# Reading a minibinder interface on a TfoX N-terminal domain

A phenylalanine sits in a loop of the target, right beside a methionine, offering a binder an aromatic ring to lean against. The target is a TfoX N-terminal domain-containing protein from Hyphomicrobiales, possibly just one domain of it, and its sequence ends in a tail rich in lysine and arginine.

Target sequence: MAVSSEYKAFVLEALDPLGDIRIRNMFGGAGVYYRDLMFGLIASETLHFKADDINKGAFEDEGMTQFLYEAPPKDGKEGRKISMSYWEIPGRLYDEPEELIEWAKAAIEAATRNKKTKPKRKKTSKKKLAGRKK

Starting minibinder, 89 residues: QLEFDIVLTEDEKAAIREAARAFRERRRRDPSFRPDPDTFSSPSGNLMLEFGPDGKTVRLRFFDGDFDETGSFSMTVDGFERLARELSQ

Co-folded model of the target and the binder:
């Protein structure tokens, strides 16, 4: 489900003190980036922040829940929900702009600690990709 | 044959096959479907197709299970279609 431009603008304004924030559509929602680092996501008009063992206690203390991605059916089984490292932020933070930024910084730190991505691949040579028979 | 700047991993090949099948199925269900705002996301959440303004180019962006981008590259739409066919052989 696409995230409205109004909601994206709202999130960008709320996170403006961090600088270098971008929001990009992805997988029916949107990713929230600090520079090239994704630290949040928006699904169903709800902002979530990256959390690990260091910062997730704050979300748990507020009764927040982990984002669940709906995976397609596999091997004839019904679709599954896959837990992601993103947690809904408490709604009260929108009335606490300095605290919201503190939570966002903690999410950026969690994303930094959890980044397992390989370097982006770039064009290195021109090669034909051979097809594979089934 | 297609020319590529990088070697594809088995996970990337599988993601390309899934995205191509899902994209083709989406168009079959709705012949007027266009990827607007120029993106198409794979059902497994591991590949996004970003189409250029003229519809002739596409950027493939790959993601891990925490939605971290692991790589990307661009090609023509015709090149993507040929790649998907070759990977299904």
């Amino acid at each position: 489900m696409a995230v409205s431009s109004e909601y994206k603008a709202f999130v960008l304004e709320a996170l403006d003190p961090l600088g270098d924030i971008r929001i990009r559509n992805m997988f029916g929602g949107a990713g929230v980036y600090y520079r090239d680092l994704m630290f949040g996501l928006i699904a169903s008009e709800t902002l979530h922040f990256k959390a690990d063992d260091i910062n997730k206690g704050a979300f748990e203390d507020e009764g927040m829940t982990q984002f669940l991605y709906e995976a397609p059916p596999k091997d004839g089984k019904e679709g599954r929900k896959i837990s992601m490292s993103y947690w809904e932020i408490p709604g009260r933070l929108y009335d606490e702009p300095e605290e919201l930024i503190e939570w966002a910084k903690a999410a950026i730190e969690a994303a930094t600690r959890n980044k397992k991505t390989k370097p982006k691949r770039k064009k290195t040579s021109k090669k034909k990709l051979a097809g594979r028979k089934k | 044959q297609l020319e590529f700047d990088i070697v594809l991993t088995e996970d990337e090949k599988a993601a390309i096959r899934e995205a191509a099948r899902a994209f083709r199925e989406r168009r079959r269900r709705d012949p007027s479907f266009r990827p607007d705002p120029d993106t198409f996301s794979s059902p497994s959440g591991n590949l996004m197709l970003e189409f250029g303004p003229d519809g002739k180019t596409v950027r493939l962006r790959f993601f891990d299970g925490d939605f971290d981008e692991t790589g990307s590259f661009s090609m023509t739409v015709d090149g993507f279609e040929r790649l998907a066919r070759e990977l299904s052989q």

All structures and outcomes here come from computer prediction, and none from a laboratory measurement. Each mutant is made from, and compared with, the best design so far, called the reference. Replacements always refer to the binder.

## The target's tail and the binder's sheet

Problem: D5Y changes the binder's opening loop, E12K its first helix, M48F its first strand and E86V its second helix. How does this mutant fare?

Solution: It is predicted to impair binding, and has no reliable pose. In the reference, binder E12 forms a salt bridge with target R121, and binder M48 rests against target M26, while D5 and E86 only graze the tail. Lysine at 12 would turn attraction into repulsion, though the four effects cannot be separated.

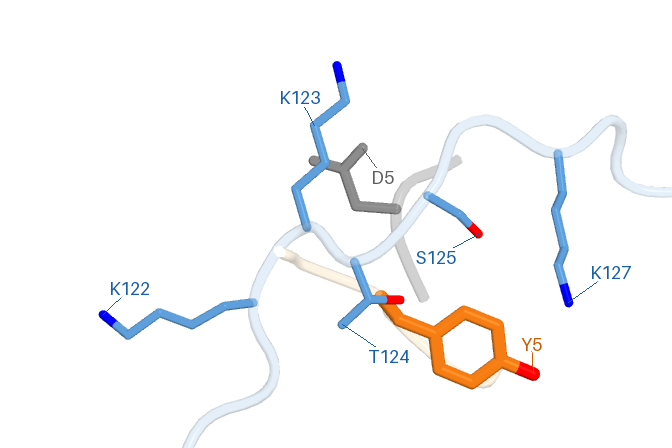
D5Y, laid onto the reference pose near target K123, T124 and S125, with the old side chain gray, the new one orange and target residues blue. The close-ups each come from a single predicted structure, whose polar contacts are dashed; the text counts only contacts that most of the models share.

Problem: What follows from E12L, F63L in the second strand, E69Q in a loop and L87R in the second helix?

Solution: Predicted binding is impaired, leaving the placement uncertain. Leucine at 12 cannot keep the salt bridge, and leucine at 63 offers less surface than the ring lying against target M26 and F27. Binder E69 and L87 have no lasting target contacts to lose.

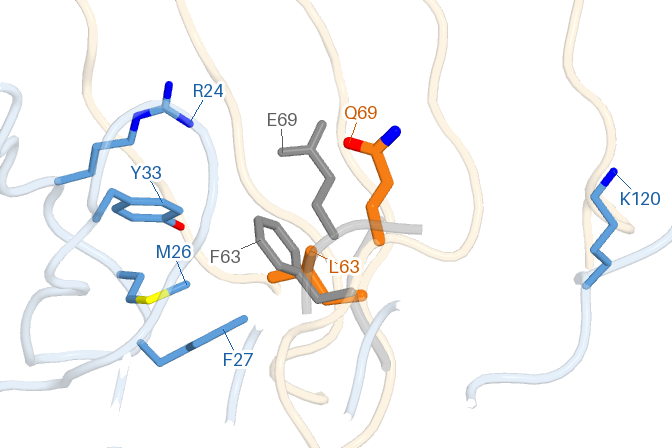
F63L and E69Q, with target R24, M26, F27 and Y33.

Problem: A mutant combines F4M and P37G in loops, L47R in the first strand and S88V near the chain's end. What is the effect?

Solution: The set is predicted to impair binding, and no dependable complex emerges. In the reference, binder F4 leans on target L129, P37 and L47 skim target N25 and F27 respectively, and S88 has no regular partner. Arginine at 47 may be a poor neighbor for the target's aromatic ring.

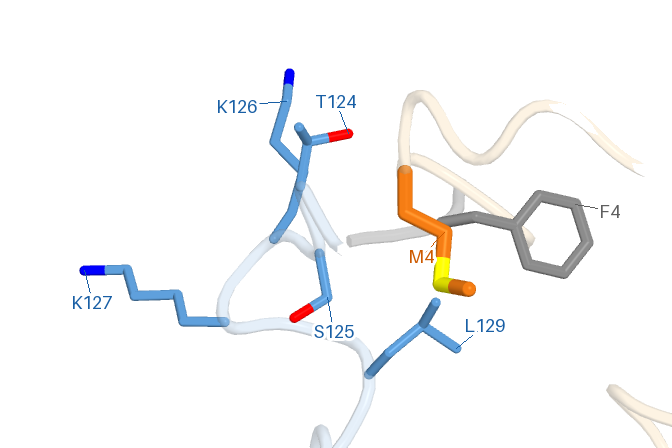
F4M, with target T124, K127 and L129.

## The binder's loops and their partners

Problem: D66N and D68V alter the loop after the second strand, and S88Y accompanies them. What happens?

Solution: A large impairment of binding is predicted, with no trustworthy pose. In the reference, binder D66 makes a salt bridge with target K50 and hydrogen bonds with target S85 and Y86, and D68 brushes K50. Removing two negative charges beside a lysine is a plausible cause.

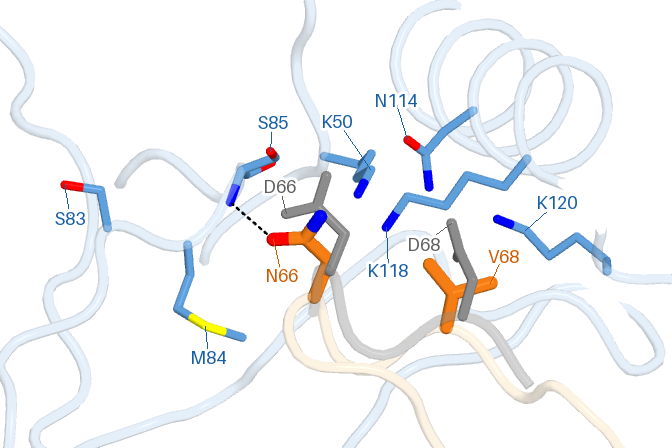
D66N and D68V, with target K50, S85, N114 and K118.

Problem: How does the binder respond to L8M in its opening loop, E12W, and D64P in its second strand?

Solution: This mutant is predicted to impair binding severely, and its position is unresolved. Tryptophan forfeits the salt bridge to target R121, and L8M alters a side chain touching target L129. Binder D64 has no steady partner in the reference, but proline lacks an amide hydrogen and could distort the strand.

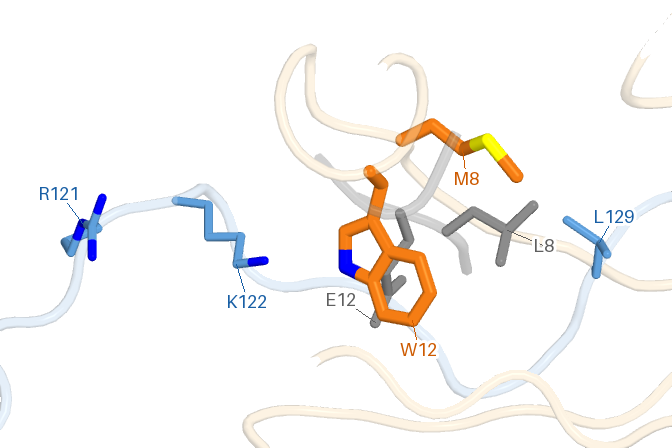
E12W and L8M, with target R121, K122 and L129.

Problem: I6D, L8F, S41W and F67I all fall in loops. Where do they leave the design?

Solution: They are predicted to impair binding, and the pose becomes doubtful. In the reference, binder F67 nestles among target M26, F27, M38, L41, Y69 and M84. Isoleucine is also hydrophobic, but branches next to the backbone and may fit this pocket poorly. Bulky tryptophan also displaces binder S41, which hydrogen-bonds to the backbone of target F27.

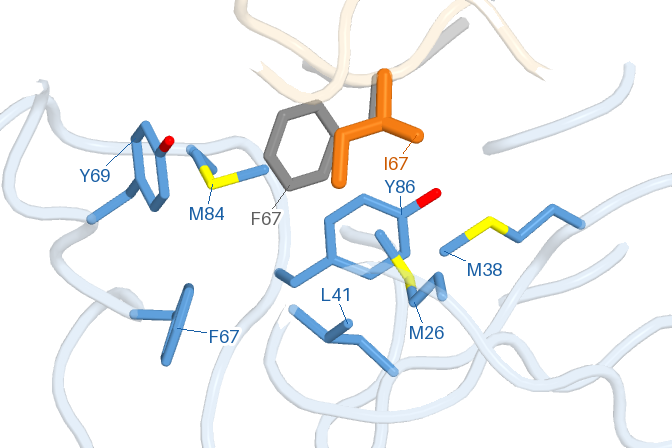
Binder F67I, with target M26, M38, L41, Y69 and M84.

Problem: What comes of I6L and V7L in the opening loop, E18H in the first helix and G45P just before the first strand?

Solution: Impaired binding is the prediction, without a credible arrangement of the chains. The reference uses the backbones of binder V7 and G45 to hydrogen-bond with target R121 and Y69 respectively. Proline restricts the backbone and may bend the loop at 45 unfavorably, although it is not tested alone.

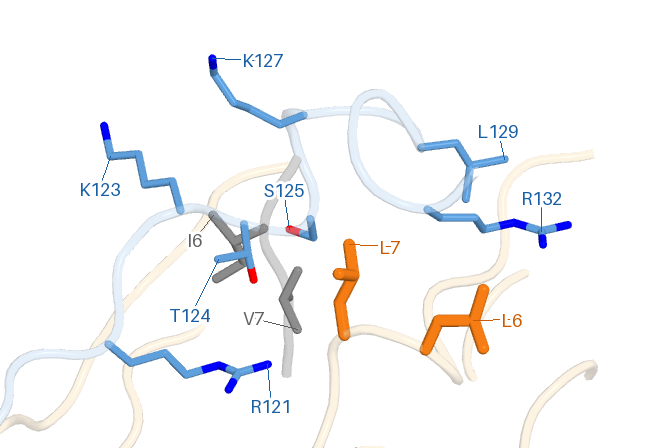
V7L and I6L, with target R121, K123 and T124.

Problem: R29Q in the first helix joins the loop replacements S41P, P43Y and F67G. What is the result?

Solution: Together they are predicted to impair binding, and no pose is convincing. Glycine at 67 leaves nothing to fill the hydrophobic pocket. The mutant also replaces binder S41, next to target F27, and binder P43, which touches target P72 and makes a backbone hydrogen bond to target Y69.

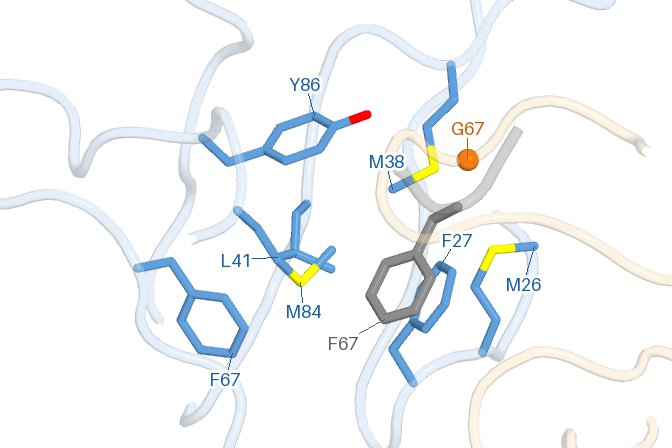
Binder F67G, with target M26, F27, M38, L41 and M84.

Problem: How do L8P, E18R and P43K compare with the reference?

Solution: Predicted binding is essentially unchanged, so the reference stays. The binder shifts: position 8 leaves target L129, K43 finds no steady partner, and S41 and G45 lose their hold on target F27 and Y69. Meanwhile, binder F4 meets target T124, and binder V7 lies against target K122 with a backbone hydrogen bond. These gains may offset the losses.

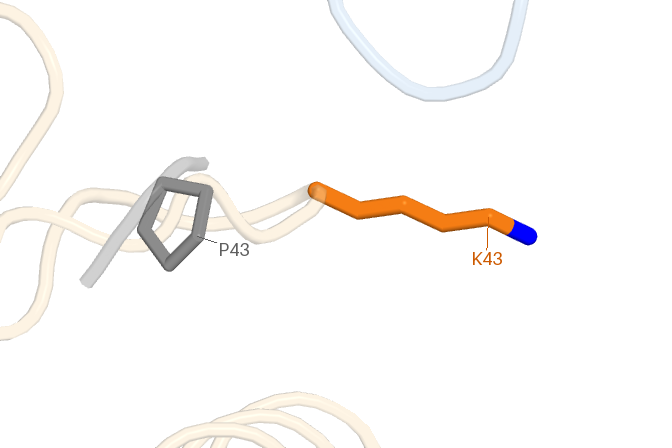
P43K, with the old binder laid onto the new pose and no target residue near enough to be drawn.

## The rim and the hydrophobic patch

Problem: What do E3M near the chain's start, E10K in the first helix and D68E do?

Solution: They are predicted to impair binding, with no settled pose. In the reference, binder E3 grazes target K127 and K128, D68 grazes target K50, Y86 and N114, and E10 has no regular partner. Such light contacts explain little, though a less negative binder may suit the basic tail less well.

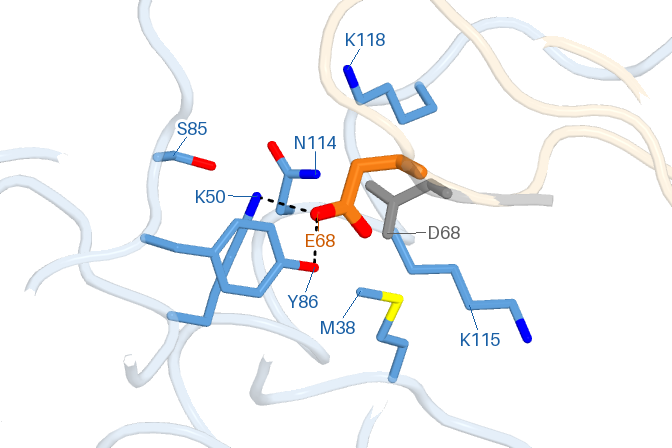
D68E, with target K50, Y86, N114 and K118.

Problem: Consider I6D, L8K, S44F and Q89Y, all outside the helices and strands. How does binding change?

Solution: The mutant is predicted to impair binding and cannot be placed reliably. Lysine at 8 swaps a hydrophobic partner of target L129 for a positive charge near a positive tail. Phenylalanine at 44 may crowd target Y69 and P72, which the serine only skims.

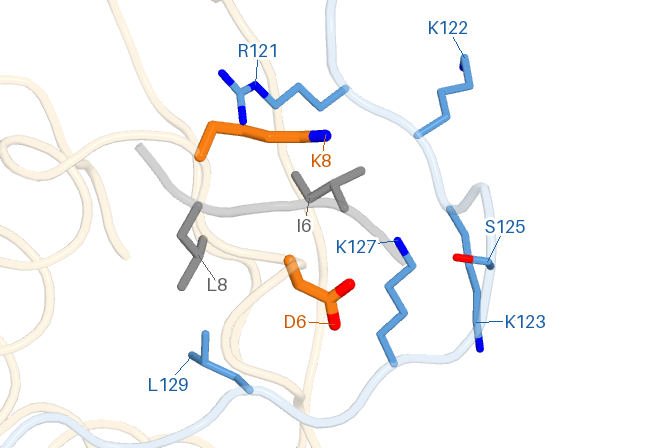
I6D and L8K, laid onto the reference pose near target R121, K122 and L129.

Problem: What is expected of R59L in the second strand, together with D66Y and E86G?

Solution: Binding is predicted to be impaired, and the docking is uncertain. Tyrosine at 66 cannot reproduce the salt bridge to target K50, echoing the charge loss in D66N. Glycine at 86 may also loosen the binder's helix, while R59 has no persistent target contact.

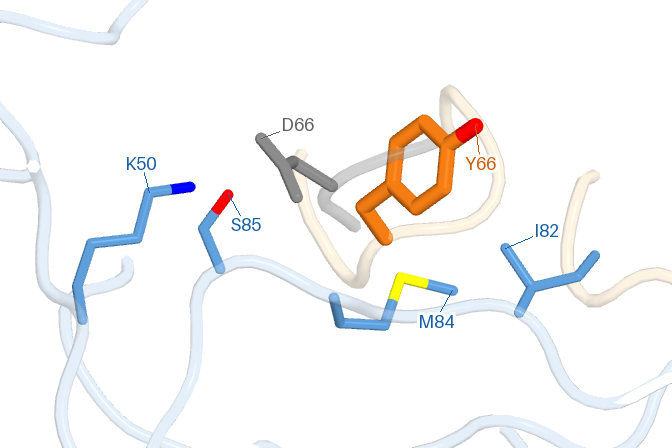
D66Y, laid onto the reference pose near target K50, M84 and S85.

Problem: R59I and F63N share the second strand, and L87V lies in the second helix. What is their combined effect?

Solution: They are predicted to impair binding, and yield no firm pose. Of the three original residues, only F63 steadily touches the target. Small, polar asparagine is a poor match for target M26 and F27, and the earlier F63L result also fits a preference for the ring.

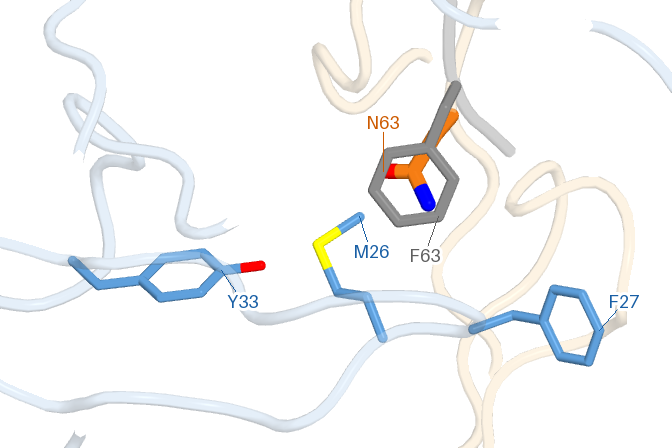
F63N, with target M26, F27 and Y33.

Problem: How does a mutant carrying Q1W, F67V and D68M perform?

Solution: It is predicted to impair binding sharply, with no believable pose. Valine probably reaches too little of the pocket around target M38 and L41, and methionine removes the acid near target K50. Binder Q1 has no stable contact in the reference.

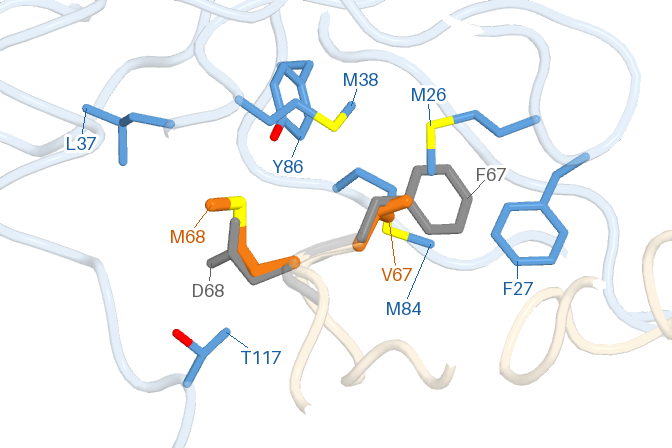
Binder F67V and D68M, laid onto the reference pose near target M26, F27, M38 and M84.

## Around target Y69 and R121

Problem: E3P and I6F change the opening loop, while P43G and G45I change the loop before the first strand. What happens?

Solution: This mutant is predicted to improve binding and becomes the reference. Binder F6 lies against target R121, which isoleucine only grazed, and aromatic rings pair well with arginine's flat, charged group. Binder I45 meets target Y69 with its side chain, replacing a backbone hydrogen bond. G43 only brushes target P72, and P3 has no steady partner.

The pose shifts too: binder V7 engages target K122, and binder E50 forms a salt bridge with target R24. Binder S41 lets go of target F27, and D66 loses its hydrogen bond to target Y86. No single replacement can claim the gain.

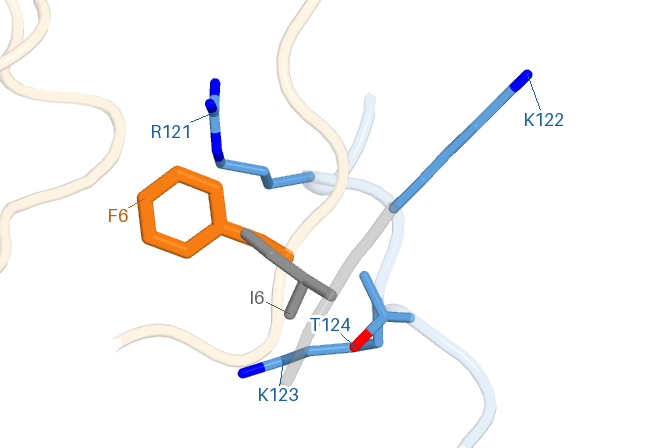
I6F, with target R121, K122, K123 and T124.

Problem: What follows when S44G, M48L and F67L are made in this new reference?

Solution: The three are predicted to improve binding and are carried forward. Binder L67 keeps target F27, M38, L41 and M84 while giving up M26 and Y69. Leucine branches farther from the backbone than isoleucine or valine, which may suit the pocket, though those mutants had different accompanying replacements.

Binder L48 retains target M26 and F27 but releases N25, which binder P37 now touches. G44 makes only light contact, yet its flexibility may help binder S41 return to target F27 and binder G43 hydrogen-bond to target Y69.

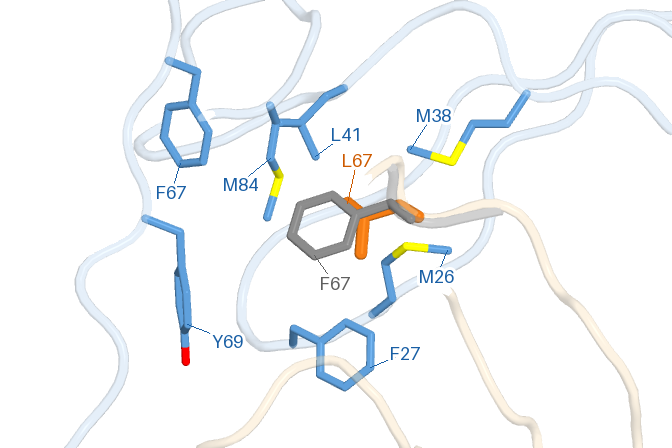
Binder F67L, with target F27, M38, L41 and M84.

Problem: F33W lies in a loop, and G71A and F73Q in the third strand. How do they affect the design?

Solution: Predicted binding improves, making this mutant the reference. Alanine at 71 adds a methyl group against target R121, where glycine had no steady contact. W33 and Q73, like the phenylalanines they replace, have no lasting target partner, so any contribution is probably indirect. Binder D38 and T39 now engage target N25, and binder D66 meets target K118, with its bond to Y86 absent.

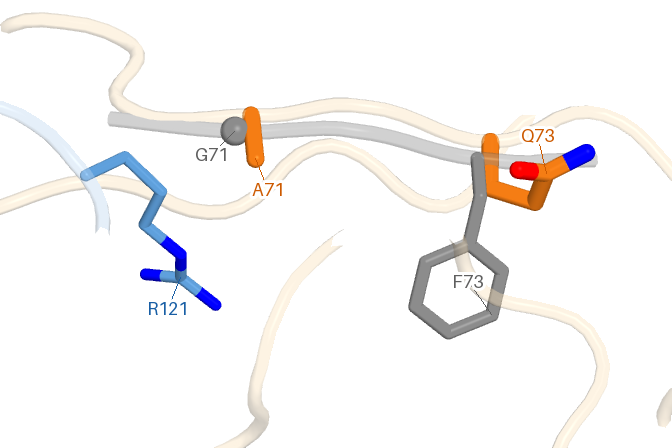
G71A and F73Q, with target R121.

## The whole interface

This last mutant is the best overall, with a confidently modelled interface and a large predicted improvement in binding over the start. It carries E3P, I6F, F33W, P43G, S44G, G45I, M48L, F67L, G71A and F73Q.

Final sequence: QLPFDFVLTEDEKAAIREAARAFRERRRRDPSWRPDPDTFSSGGINLLLEFGPDGKTVRLRFFDGDLDETASQSMTVDGFERLARELSQ

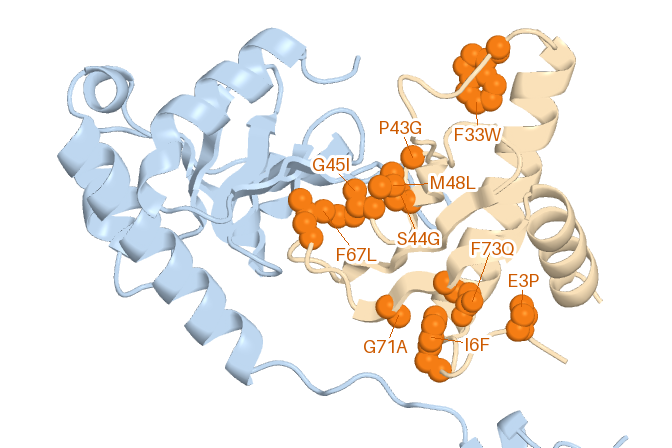
The final complex, with the target pale blue, the binder pale orange and side chains that differ from the start as orange spheres.

The predictions favor hydrophobic cover around target F27: binder F63 and L48 against M26 and F27, I45 against F27 and Y69, and L67 in the pocket of F27, M38, L41 and M84. Glycines at binder 43 and 44 and a small serine at 41 accompany this fit.

Around that patch, they favor acids facing basic residues. In the final model, binder E12 pairs with target R121, E50 with R24, and D64, D66 and D68 with K118. Binder F6 and A71 flank target R121, while the backbones of binder D5 and V7 hydrogen-bond to the tail.

Since replacements always come in groups, the cautions are inferences. The predictions argue against removing the acid at binder 12 or 66, altering D68, shrinking F63, putting glycine, valine or isoleucine at 67, or placing proline at 41, 45 or 64.